Researcher: The site on this target is chemically mixed. Its helices show a broad greasy surface of leucine, alanine and tryptophan, with glutamates along the edges. A binder has to cover the grease without wasting its charges. The target is an ESAT-6-like protein from Mycobacterium, and the binder is an 81-residue miniprotein.
Target sequence: MAYELAMKLEAMATAAHVLTNQADELKDELDSIARQWRELSSTWTGVAASAYQPPWQEWYSGAATAAAILEEHSQLLMRSVDLMLDHENTAAKAFEALYRKGPAV
Starting binder: DEEDEEDLEDLEELQEMLQEQGEFSKEAVKTLKNGPPTVEQMKQILKKLKKQKKLVKKQIEKVQRRAERRDRDRDRDRDRD

Here is the predicted structure of the unmutated complex.
């Protein structure tokens, strides 16, 4: 029972680490696309600039903000799981110490 | 001209894509700010945002390739005496 919980917590820590890396990778990819967009749109004036820049900015800002929040939550999740694993190890050690002090019967 | 009309069609497609995708990205931010997301929620949002980025990149590159061909054609016309 306690061993199975620790295995699940370690799997969650692994998932949080992967999510953090994927969110950071998405952030870098969005920065790259923003540079490509800037190059594409740099010659636009007047009506084209007014029509296309606002929907770009709305999508880009939402996606970039979501990636940053996902990274933050993934890091918080990893810390929470690490704390739970430390707590379970401390509880397991205290439990074994109680039984080791004498035949508890 | 025909080339200008094709560029406008590609840009209109990109605009519609960005408007539709922007509604999702805004809702994703709202969901993430509303409370601690589950691992599954985070995976699904990341998956969809990565798909959106791939589609936007593909469309931007399509428009860029068309613009680069047009620049080369203008340079050849200028070199003509």
């Amino acid at each position: 029972m306690a061993y199975e919980l620790a295995m699940k917590l370690e799997a969650m820590a692994t998932a949080a680490h992967v999510l953090t890396n994927q969110a950071d990778e998405l952030k870098d990819e969005l920065d790259s696309i923003a540079r490509q967009w800037r190059e594409l749109s740099s010659t636009w004036t007047g009506v084209a600039a007014s029509a296309y820049q606002p929907p770009w900015q709305e999508w880009y800002s939402g996606a970039a903000t979501a990636a940053a929040i996902l990274e933050e939550h993934s890091q918080l999740l990893m810390r929470s799981v690490d704390l739970m694993l430390d707590h379970e190890n401390t509880a397991a050690k205290a439990f074994e110490a109680l039984y080791r002090k004498g035949p508890a019967v | 001209d025909e080339e200008d009309e094709e560029d406008l069609e590609d840009l209109e497609e990109l605009q519609e894509m960005l408007q539709e995708q922007g509604e999702f990205s805004k809702e994703a931010v709202k969901t993430l700010k509303n409370g601690p997301p589950t691992v599954e929620q985070m995976k699904q949002i990341l998956k969809k945002l990565k798909k959106q980025k791939k589609l936007v990149k593909k469309q931007i590159e399509k428009v860029q390739r068309r613009a680069e061909r047009r620049d080369r054609d203008r340079d050849r016309d200028r070199d003509r005496d």
How does the starting design sit there, and how far can we trust the picture?

Modeller: Every structure and every outcome here comes from a structure prediction model; no assay has measured any of it. In the model, two binder helices lie on the target. Helix 1 uses L14, L18, V29 and L32 along the target's W37, P55, W59 and A66. Helix 2 sets L46, L49 and I60 against the target's L19, L26 and W37. Binder lysines K26, K50 and K53 pair with the target's E58, E25 and E29.

Researcher: Take K53→L with V56→S, both on helix 2. Where does that variant stand relative to the best design so far, which is still the start?

Modeller: Behind it, by prediction, so the start stays. K53 had a salt bridge with the target's E29; L53 instead touches E29, L30, I33 and W59. V56 packed against W59, and S56 is only loosely near it. Serine's smaller, polar side chain may cover that tryptophan less well, but the two mutations can't be separated.

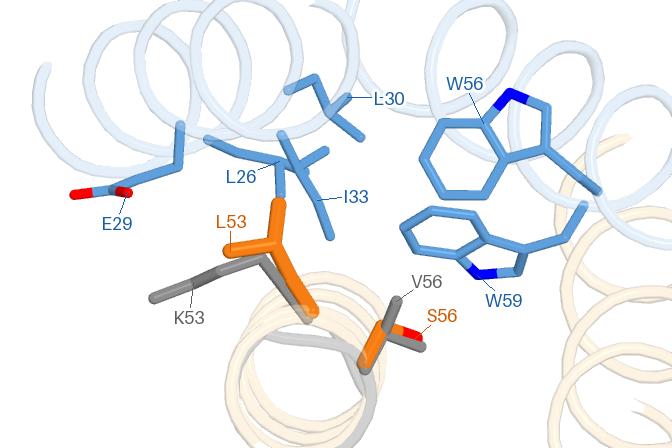
K53→L and V56→S on the binder, with old side chains gray, new ones orange, and the target's L26, E29, L30, I33, W56 and W59 blue. In every panel, a dashed line is a polar contact in that particular model; the text goes by what most predictions agree on, which may be fewer bonds.

Researcher: What do G22→V, on helix 1 near the target's W59, and Q52→R, on helix 2, do to affinity?

Modeller: They are predicted to lower it, by a wide margin, and neither is kept. Q52 had hydrogen-bonded to W59 and packed on it. The model gives no trustworthy placement for this variant, so there are no new contacts to read and the cause stays open.

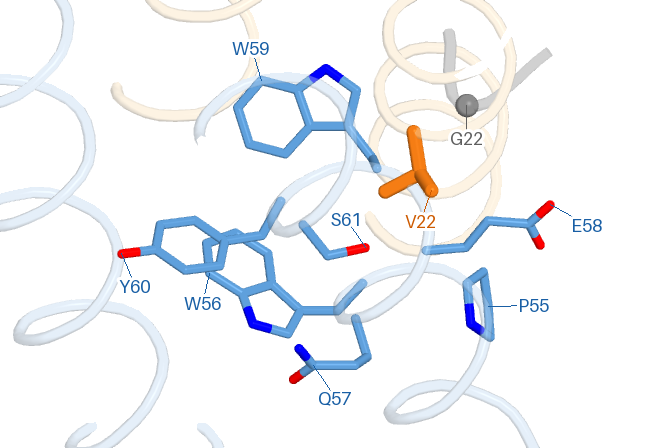
G22→V laid onto the earlier design's pose, near the target's P55, W56, Q57, E58, W59, Y60 and S61.

Researcher: V29 on helix 1 lies over the target's G62, T65 and A66, and V63 on helix 2 meets L40. Would V29→L plus V63→I bind weaker than the best design so far, or stronger?

Modeller: Weaker, most likely, so the start still leads. L29 keeps T65 and A66 but leaves G62, while I63 trades L40 for W44. Elsewhere, L18 loses W37 and Q52 loses its hydrogen bond to W59. The bulkier side chains may fit this surface less neatly.

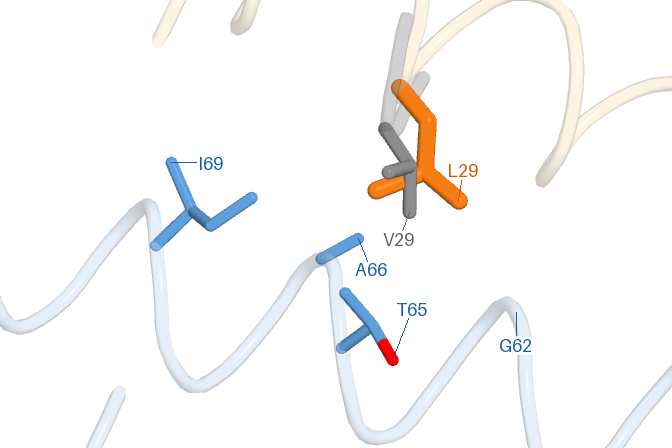
V29→L on the binder, beside the target's G62, T65, A66 and I69.

Researcher: Thinking about K53→M and K57→Y on helix 2. K57 rests on the target's I33. Worth it?

Modeller: Probably not; binding is predicted to fall, and the start is retained. M53 gives up the salt bridge with E29 but reaches L26, L30, I33 and W59. Y57 keeps I33 and adds Q36. With more contacts gained than lost, the contacts don't explain the result.

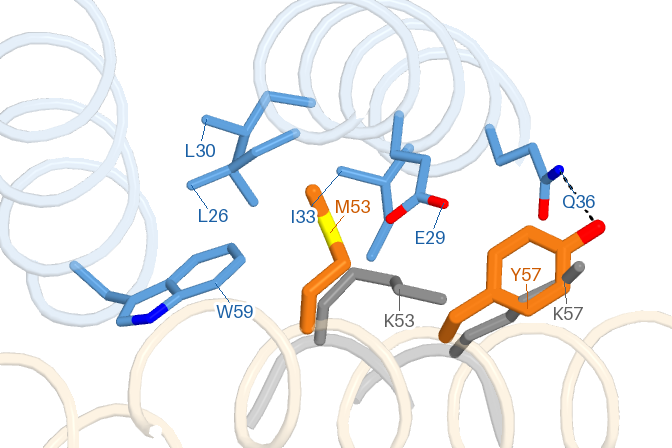
K53→M and K57→Y on the binder, with the target's L26, E29, L30, I33, Q36 and W59.

Researcher: Now K43→F, near the target's L19, with K57→R. Is that a stronger binder?

Modeller: Yes, stronger, by prediction. Both mutations are carried forward. K43 had hardly met L19, whereas F43 packs on A15, V18 and L19. R57 stays on I33 and adds hydrogen bonds to Q36 and to the backbone of E29. A greasy ring plausibly suits that nonpolar patch better than a lysine, though the pair shares the credit.

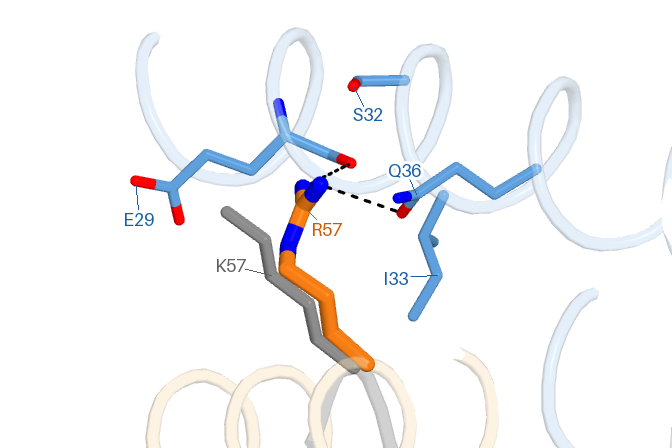
K57→R on the binder, near the target's E29, S32, I33 and Q36.

Researcher: Where does Q19→S with L49→K stand against this new best? Q19 sits on helix 1 near the target's P55, and L49 on helix 2 covers L26 and A63.

Modeller: Far behind it, by prediction, and both are dropped. No reliable arrangement comes out of the model, so the new contacts are unknown. A charged lysine in place of a leucine facing L26 and A63 is a plausible culprit, though Q19→S changed too.

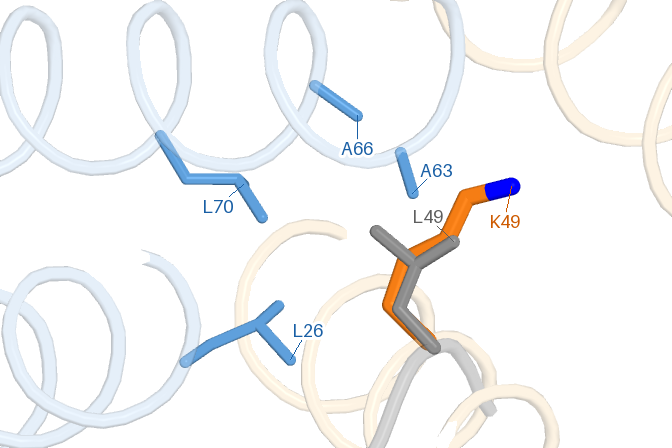
L49→K on the binder, facing the target's L26, A63, A66 and L70.

Researcher: What would F43→H and I60→V do to affinity? I60, on helix 2, packs on the target's I33, W37 and L40.

Modeller: Lower it sharply, the model predicts, so F43 and I60 stay. H43 loses A15 and V18 and only brushes L19. V60 gives up all three of its old partners for Q36. Both replacements put less greasy surface on nonpolar neighbours, which may be why.

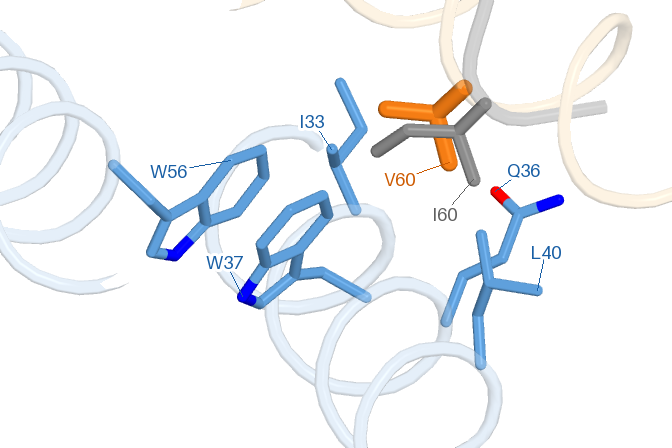
I60→V on the binder, near the target's I33, Q36, W37, L40 and W56.

Researcher: Three together: P37→T in the loop by the target's H73, L49→I, and E61→G, where E61 hydrogen-bonds to Q36. Weaker than the best design so far, or stronger?

Modeller: Weaker, most likely, and none is kept. T37 has little hold on H73, and G61 loses its hydrogen bond. I49 still packs on L26 and A63. Threonine is more polar than proline, which may cost some contact at H73, but no single mutation can be blamed.

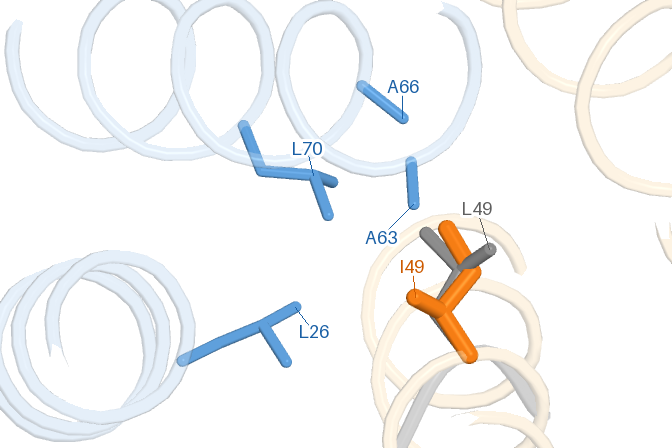
L49→I on the binder, with the target's L26, A63, A66 and L70.

Researcher: How about G22→K, L49→A and K50→H? K50 pairs with the target's E25. Worth trying for binding?

Modeller: Probably not; a large drop is predicted, and the best design is unchanged. K22 gains a salt bridge with E58, but K26 loses its own to the same residue. H50 swaps the E25 salt bridge for a hydrogen bond to the backbone of Q22. A49 keeps L26 and loses A63; alanine may simply be too small there.

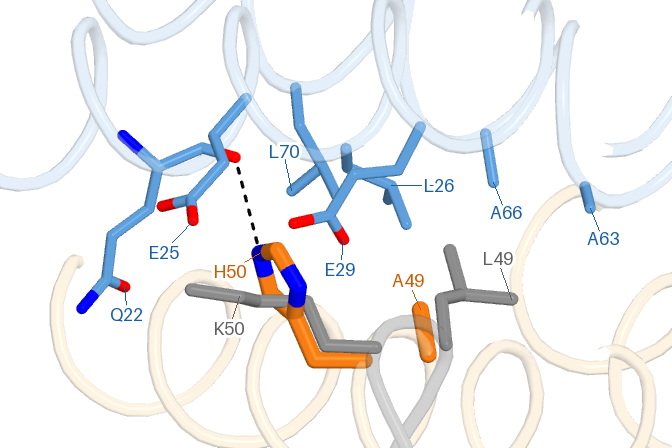
K50→H and L49→A on the binder, near the target's Q22, E25, L26, E29, A63, A66 and L70.

Researcher: L11 on helix 1 packs on the target's W44 and Y52. Is the L11→R, E61→R variant a stronger binder?

Modeller: Yes, it is predicted to be stronger, and both arginines are carried forward. R11 still packs on W44 and Y52, as a long arginine can against aromatic rings. R61 loses the hydrogen bond to Q36 and stays only loosely nearby. The contacts don't show where the gain comes from.

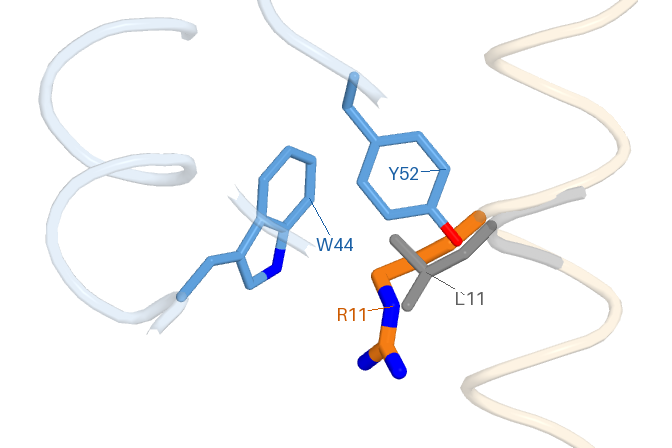
L11→R on the binder, beside the target's W44 and Y52.

Researcher: Where does L46→M with I60→T stand relative to that? L46, on helix 2, packs on the target's Q22, L26 and L70.

Modeller: Far behind, in the model's ranking, so neither stays. M46 keeps those partners and adds A23. T60 packs on Q36 but leaves the neighbourhood of W37 and L40. Threonine is smaller and more polar than isoleucine, which may hurt, yet I60's contacts were already loose here, so the size of the drop isn't fully explained.

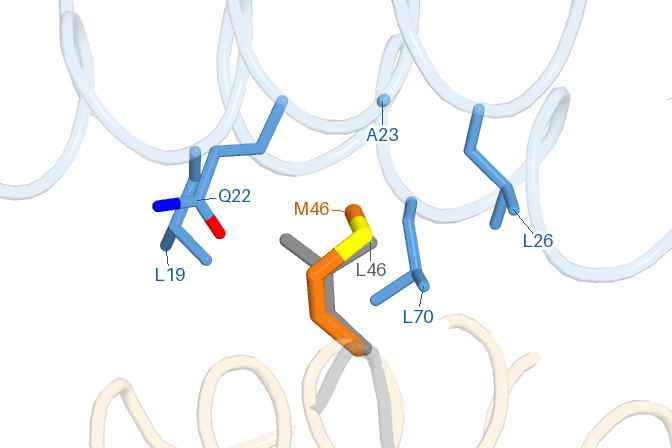
L46→M on the binder, near the target's L19, Q22, A23, L26 and L70.

Researcher: And L49→V with V63→L? What happens to affinity?

Modeller: It is predicted to go down, and both are set aside. V49 still meets L26 and A63, L63 still meets L40, and K53 even gains L30. The contacts give no reason for the loss.

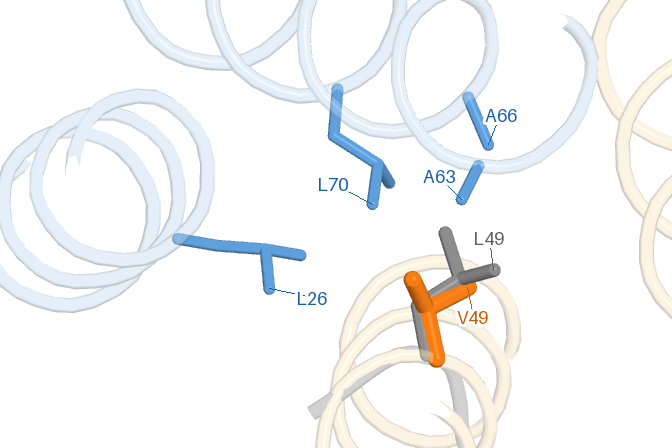
L49→V on the binder, with the target's L26, A63, A66 and L70.

Researcher: F43→L and K53→E puts an acid beside the target's E29. Weaker or stronger?

Modeller: Probably neither; the prediction is roughly equal, so the best design so far is kept. L43 holds L19 but loses A15 and V18. E53 swaps a salt bridge for a like charge near E29, yet packs on I33 and W59. L14 also gains W37, so gains elsewhere may offset the losses.

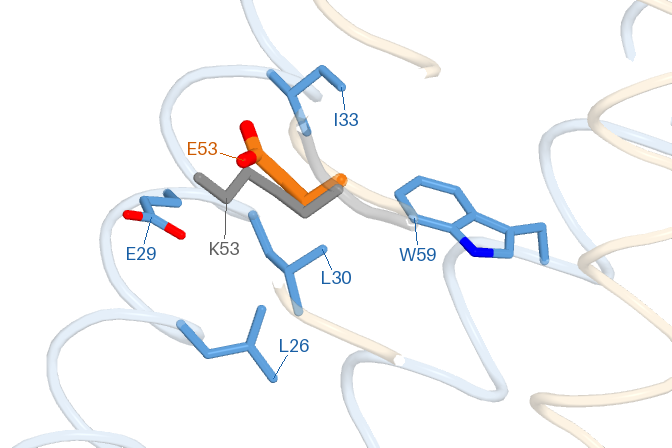
K53→E on the binder, near the target's L26, E29, L30, I33 and W59.

Researcher: Three on helix 1: D7→F, where D7 has no steady partner; Q15→G, where Q15 packs on the target's Y52 and hydrogen-bonds to the backbone of A51; and S25→A, over G62. Worth it?

Modeller: Probably, yes. A gain is predicted, and all three are carried forward. F7 comes only loosely near W44, G15 gives up Q15's hydrogen bond and most of its packing, and A25 stays on G62. L14 regains W37. Small, nonpolar alanine plausibly suits the spot by G62, but the trio can't be untangled.

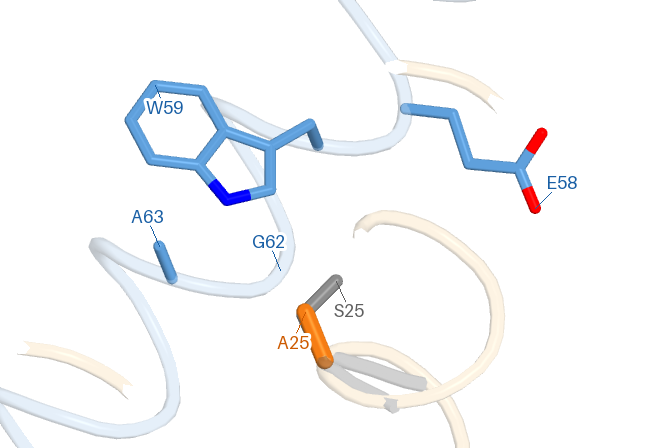
S25→A on the binder, near the target's E58, W59, G62 and A63.

Researcher: L32 on helix 1 packs on the target's A66, I69 and L70. Is L32→I with K50→H a stronger binder?

Modeller: No, it is predicted to bind about as well, so the best design stands. I32 keeps all three partners. H50 exchanges the E25 salt bridge for a hydrogen bond to the backbone of Q22, and also touches E25 and L26. One polar contact may make up for the other.

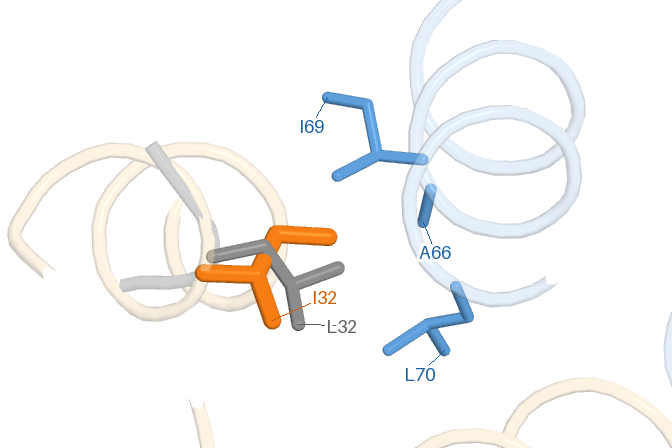
L32→I on the binder, with the target's A66, I69 and L70.

Researcher: Last, L18→V with R57→N. L18 sits among the target's W37, P55, W56 and W59. Where does that leave the variant?

Modeller: Level with the best design so far, by prediction, so L18 and R57 remain. V18 loses W37 but keeps the other three. N57 loses the hydrogen bonds to S32 and Q36, while K50 gains a salt bridge with E29, which may compensate in part.

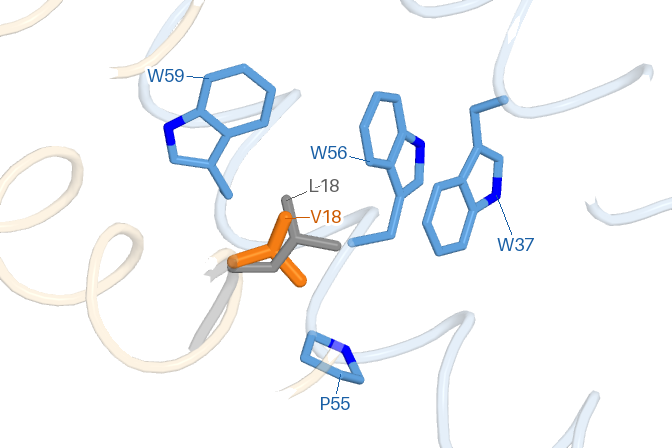
L18→V on the binder, among the target's W37, P55, W56 and W59.

Researcher: So which design finishes on top?

Modeller: The one carrying K43→F, K57→R, L11→R, E61→R, D7→F, Q15→G and S25→A. It is predicted to be far better than the start, with a confidently modelled interface.
Final binder: DEEDEEFLEDREELGEMLQEQGEFAKEAVKTLKNGPPTVEQMFQILKKLKKQKKLVRKQIRKVQRRAERRDRDRDRDRDRD

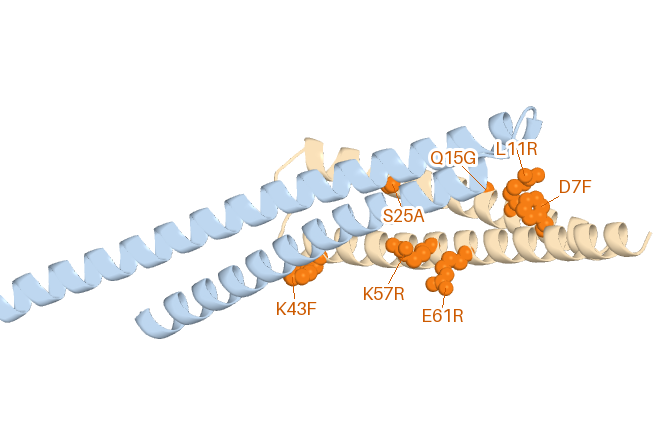
The whole final complex, target pale blue and binder pale orange, with side chains that differ from the start as orange spheres.

Researcher: What does this target want from a binder, then?

Modeller: The predictions favor a greasy core. Keep leucine at 49, against the target's L26 and A63: lysine, alanine, isoleucine and valine there all came in variants that ranked lower, though never alone. Keep isoleucine at 60, by W37; valine and threonine both accompanied large drops. Position 43 favors a nonpolar side chain by L19: phenylalanine came with a gain and leucine held level, while histidine sat in a much weaker variant. Positions 18 and 32 need a branched aliphatic, and valine or isoleucine respectively seems tolerable.

At the edges, arginine suits 11, over W44 and Y52, and 57, by I33 and Q36, though asparagine at 57 also held level. Small alanine fits at 25 beside G62. The salt bridges look less essential: histidine at 50 and glutamate at 53 each appeared in a level variant. Avoid replacing G22, since both attempts came with large drops, and be wary of enlarging V29 or V63. Most of these mutations traveled in company, so each lesson is a lean, not a proof.